# Side-chain changes in a nanobody modelled against a blue copper protein

The target was a blue (type 1) copper domain-containing protein from Betaproteobacteria, or possibly one domain of it: MQFKPAALTVKRGDRVVWVNRDVVPHNATADKAFASPAIAPGASWATTVSKPGQHAYVCTLHPMMKATLAVK

The starting binder was a 120-residue nanobody (VHH): EVQLVESGGGLVQPGGSLRLSCTTSTSFYIIEDAGWYRQAPGKQRELVASITRGGRTNYADSMKGRFTISRDNARNTVFLEMNNLTTEDTAVYYCNAVLLPGPTVGREYWGQGTQVTVSS

Residues are numbered sequentially along each chain, not by an antibody scheme. All structures and effects on binding were computed, and none was measured in an experiment.

The site comprised a target strand around R15 to V19 and nearby loop residues, including F3, K4, P5 and R21. The binder's CDR3 loop ran alongside, with T104, V105, G106 and E108 hydrogen-bonding backbone to backbone with the target. Binder E32 (in CDR1), R107 and E108 formed salt bridges with target R21, D14 and R15, respectively. Each variant was made from the best design so far, called the working design.

## CDR3 along the target strand

Carrying V105->L, the binder was predicted to attach far less firmly than the starting design. V105 had rested against target F3, K4 and W18 and paired with the K4 backbone, whereas the variant could not be placed reliably. Leucine is also hydrophobic, but its longer reach may not have fitted here. V105 was retained.

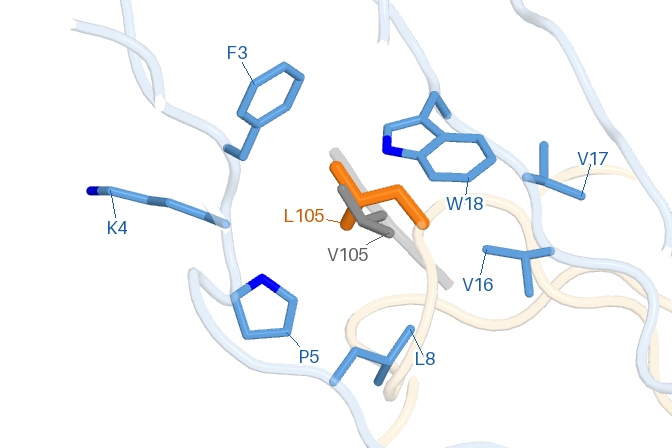
V105->L is overlaid on the earlier design's pose, with the old side chain gray, the new one orange and target residues, including F3, K4 and W18, blue. Dashes in these pictures mark polar contacts in a single prediction; the description keeps to bonds found in a majority of the models.

Versus the working design, R107->V bound better in the model and was carried forward. Arginine had contacted target V10 and formed a salt bridge with D14. Valine still touched D14, and binder T104 gained contact with target R21. The charge pair was evidently dispensable, perhaps because a compact, β-branched residue suits an extended backbone and loses less freedom on binding.

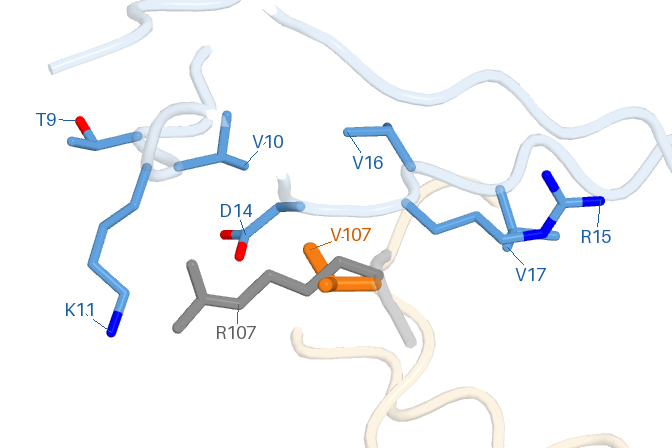
R107->V is shown with target V10, D14 and R15.

With G106->L swapped in, the nanobody became a far weaker predicted binder, so glycine stayed. G106 had hydrogen-bonded to the backbone of target V17, but the variant had no dependable bound arrangement. The close approach of the chains probably left little room for leucine.

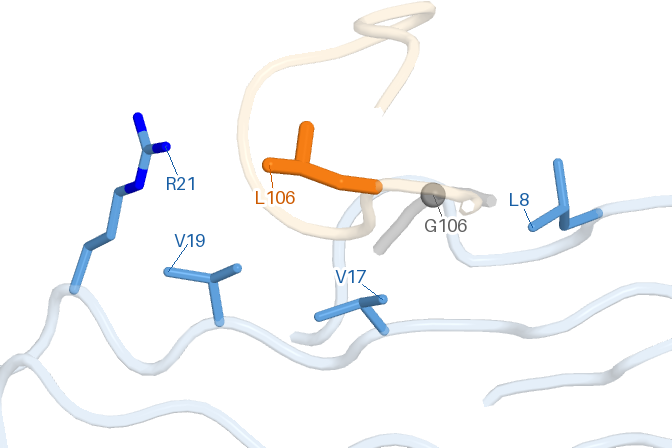
G106->L is shown with target L8, V17 and V19.

With T104->N, the modelled association seemed to improve, and the change joined the working design. Both residues paired with the backbones of target K4 and V19 and made a side-chain hydrogen bond to the K4 backbone. Asparagine added one to the V19 backbone and leaned on K4 instead of R21. Its amide may have reached exposed backbone groups more readily than the shorter threonine could.

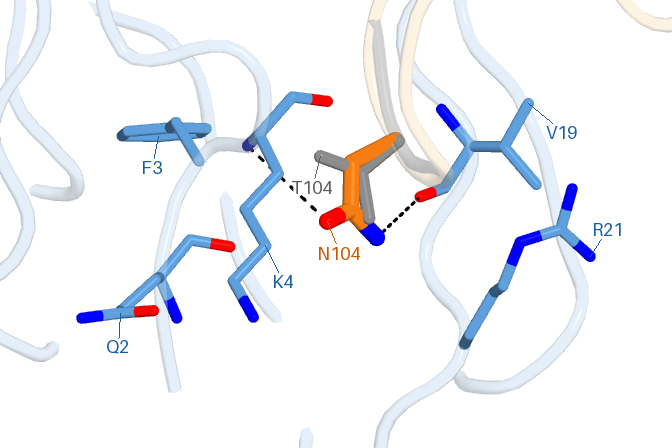
T104->N is shown with target K4, V19 and R21.

## Around target V19 and R21

Carrying E32->M, the binder was expected to hold the target far less firmly, and the change was dropped. Glutamate had contacted target V19 and paired with the charge of R21, which neutral methionine only grazed. Binder N104 also lost its side-chain hydrogen bonds. Binder R53 no longer sat near the like-charged R21, but any relief apparently failed to offset these losses.

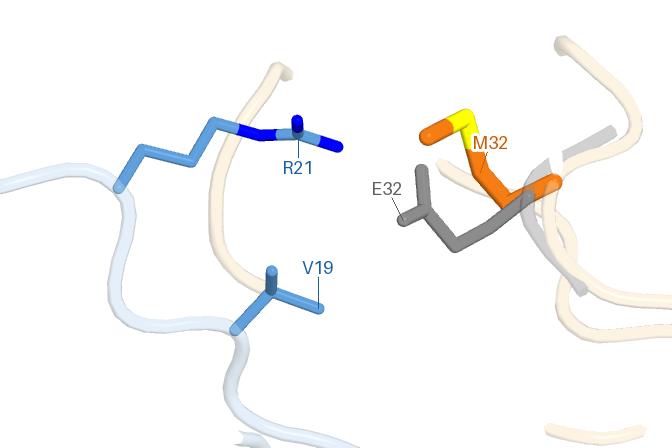
E32->M is shown with target V19 and R21.

Compared with the working design, L100->F was computed to bind worse and was set aside. The binder's leucine had only brushed target V19 and R21, while phenylalanine lay against V17 and V19. However, binder E32 lost contact with target V19, N104 lost its side-chain bond to it, and V105 lost contact with target F3. Accommodating the ring may have disturbed more useful interactions than it supplied.

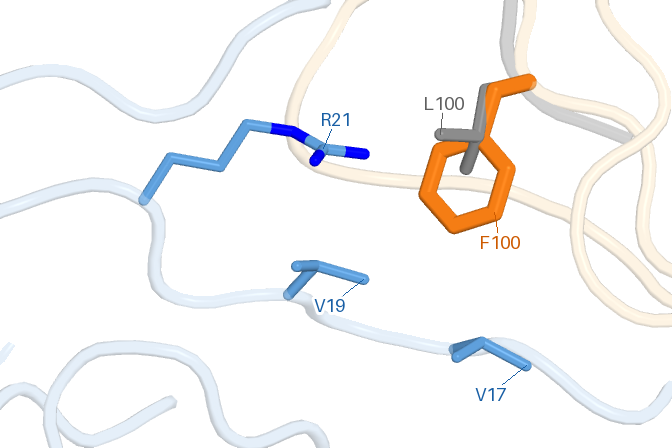
L100->F is shown with target V17, V19 and R21.

Swapping in N104->H left predicted binding about the same, so asparagine remained. Histidine preserved the backbone pairing with target K4 and V19, directed side-chain hydrogen bonds to the Q2 and K4 backbones, and touched K4 and R21. Binder V105 exchanged target F3 for P5 and L8. Like an amide, imidazole can both donate and accept hydrogen bonds, which may explain the tie.

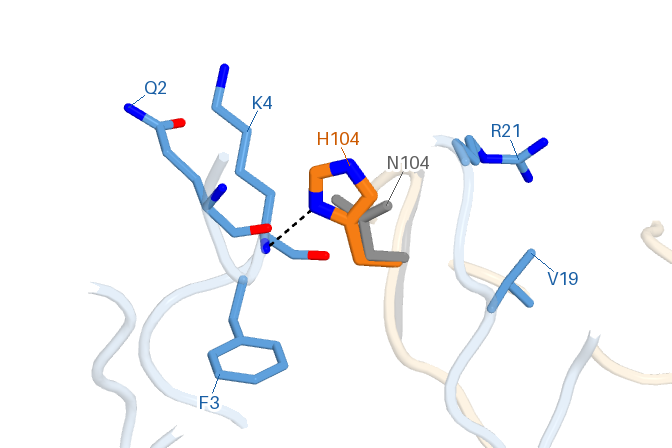
N104->H is shown with target Q2, K4, V19 and R21.

With L100->I, the computed association deteriorated sharply, and leucine was kept. No reliable complex emerged. Leucine's marginal contacts with target V19 and R21 did not explain so large an effect, although branching nearer the backbone might have altered the shape of CDR3.

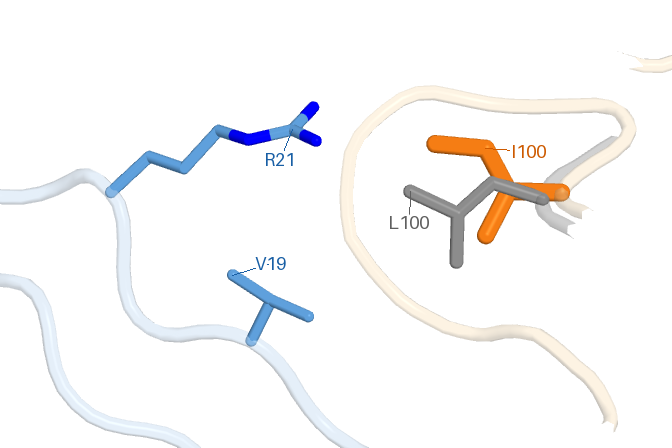
L100->I is shown with target V19 and R21.

## CDR3 from target K4 and P5 to D14

Carrying G102->T, the binder was predicted to attach far less firmly, and the change was rejected. G102 had scarcely touched target K4 and P5, yet the variant's position on the target became uncertain. Glycine may have permitted a bend in the loop that threonine could not easily adopt.

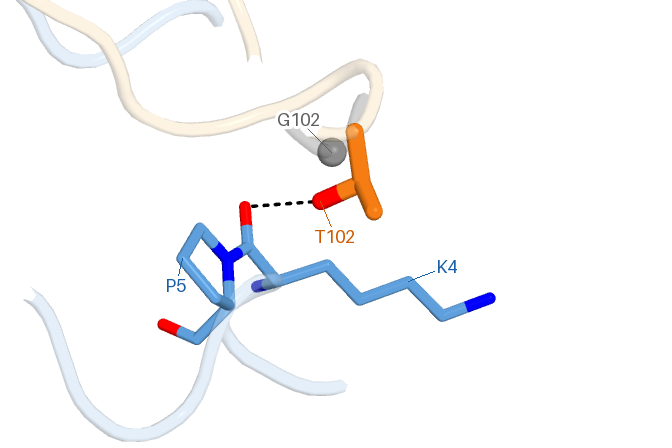
G102->T is shown with target K4 and P5.

Against the working design, V107->Y bound far worse in the model and was discarded. Valine lay against target V10 and D14 at this stage. Tyrosine kept only V10, and binder E32 lost contact with target V19. The bulky ring may have shifted how the binder sat along the strand.

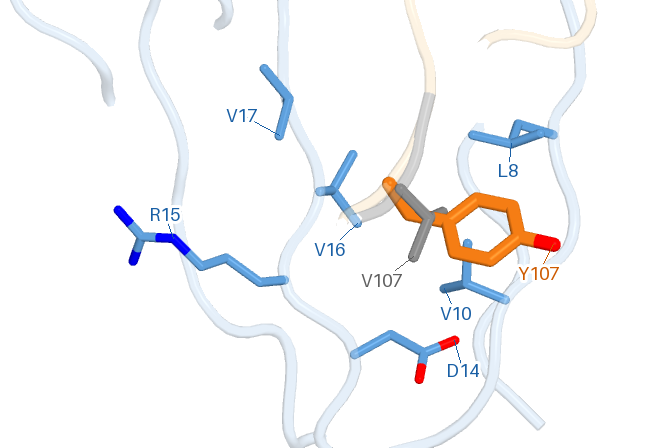
V107->Y is shown with target V10, D14 and R15.

Introducing V105->T gave a weaker predicted binder, so valine stayed. Threonine kept the backbone bond with target K4 and the contact with W18, but lost F3. Binder N104 picked up contact with F3 and moved a side-chain hydrogen bond from target V19 to Q2. Because threonine resembles valine in shape, the likely cost was a polar hydroxyl in a hydrophobic patch.

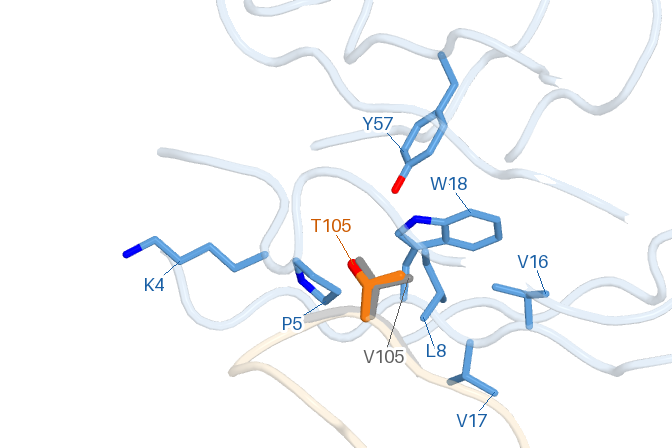
V105->T is shown with target K4, P5, L8 and W18.

With P103->I, the modelled association appeared to strengthen, and the change was adopted. Isoleucine retained proline's contact with target K4 and its backbone hydrogen bond to R21, while adding a backbone-to-backbone bond with K4. Proline lacks a backbone NH, so supplying one plausibly extended the pairing. Binder N104 also exchanged its side-chain bond to target V19 for one to Q2.

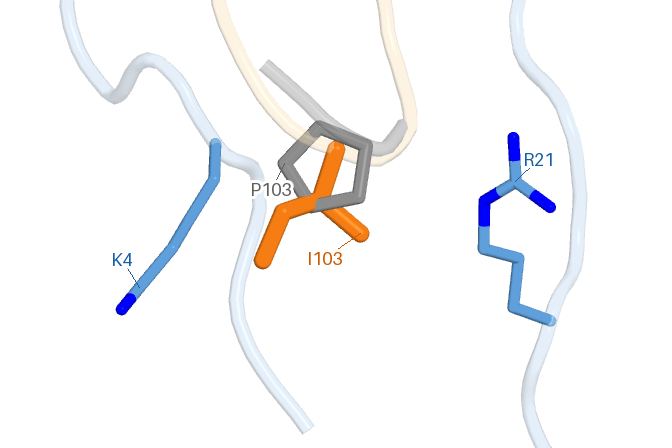
P103->I is shown with target K4 and R21.

Carrying V107->A, the binder was expected to attach less firmly, and valine was retained. Valine had rested on target D14, whereas alanine only skimmed R15, V16 and V17. A methyl group was probably too small to fill the space.

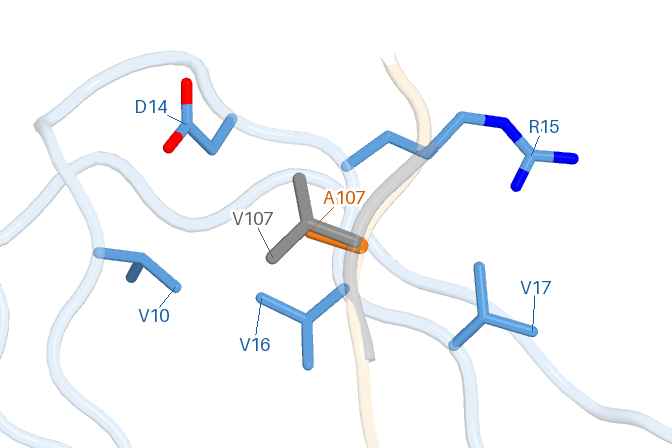
V107->A is shown with target D14, R15, V16 and V17.

Relative to the working design, N104->Y was computed to bind far worse and was not kept. Tyrosine maintained the backbone pairing, spread over target Q2, F3, K4 and R21, and hydrogen-bonded to D22. However, asparagine's side-chain bonds to the Q2 and K4 backbones disappeared, as did the bond from binder I103 to target R21. Those interactions seemed to matter more than broader contact.

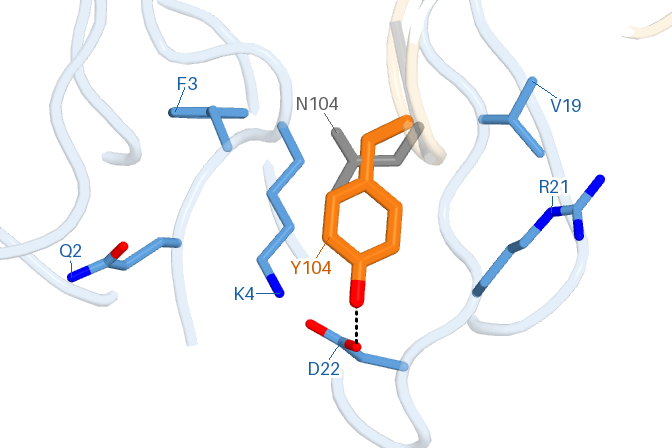
N104->Y is shown with target Q2, F3, K4, R21 and D22.

Swapping in G102->I produced a far weaker predicted binder, and glycine again stayed. The variant could not be positioned with confidence, although glycine had made only glancing contact with target K4 and P5. As with threonine, the loop may have been unable to accommodate a β-branched residue here.

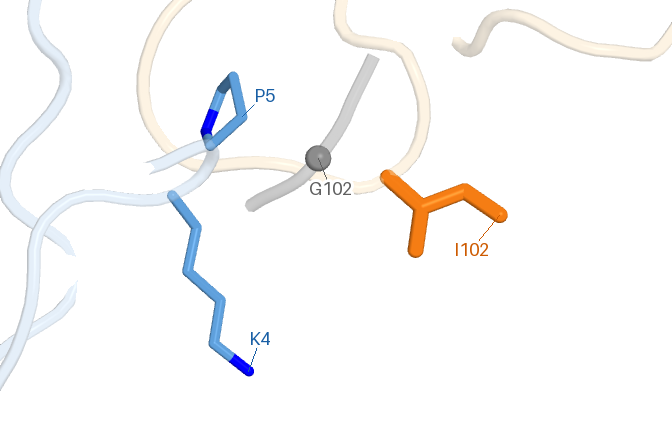
G102->I is shown with target K4 and P5.

With P101->Y, the modelled association seemed to weaken, leaving the working design unchanged. Tyrosine kept proline's contact with target P5 and also reached L8, so the contacts did not account for the decline. Proline's rigidity may have helped to shape the loop.

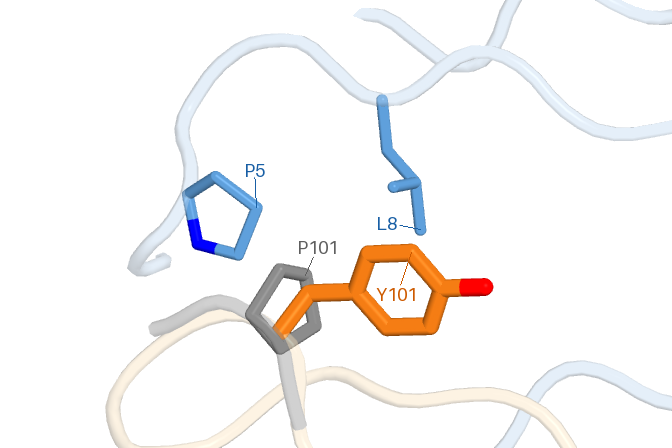
P101->Y is shown with target P5 and L8.

## The whole interface

The best design carried P103->I/T104->N/R107->V and was predicted to bind far better than the starting design, with a confidently modelled interface.

Its sequence was: EVQLVESGGGLVQPGGSLRLSCTTSTSFYIIEDAGWYRQAPGKQRELVASITRGGRTNYADSMKGRFTISRDNARNTVFLEMNNLTTEDTAVYYCNAVLLPGINVGVEYWGQGTQVTVSS

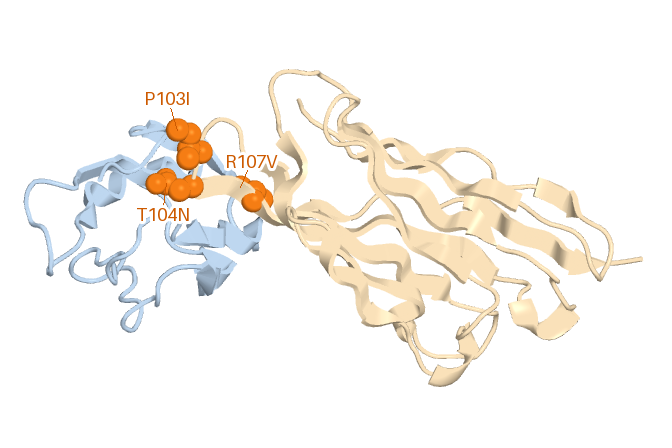
The final complex is shown with the target pale blue, the binder pale orange and the side chains changed by P103->I/T104->N/R107->V as orange spheres.

The predictions favored a binder whose CDR3 positions 103 to 106 and 108 paired with the target backbone at K4, R15, V17 and V19. Along that stretch, they preferred isoleucine to proline at 103, probably for its backbone NH, and asparagine or histidine at 104 for hydrogen bonds to the target backbone. Compact, hydrophobic valine did best at 105, against target W18, and at 107, beside target D14, with glycine between them. An acidic side chain at binder position 32 was favored opposite target R21. Binder V98 on target V17, and the salt bridges from binder E108 and E1 to target R15 and K11, also featured in the final model but were not varied.

The predictions argued against leucine or threonine at 105, leucine at 106, alanine at 107, and replacing the charge at 32 with methionine. They also favored leaving binder L100, P101 and G102 intact despite their modest contact with the target. Phenylalanine or tyrosine lowered predicted binding wherever tried, at 100, 101, 104 and 107, even when the ring touched more of the target.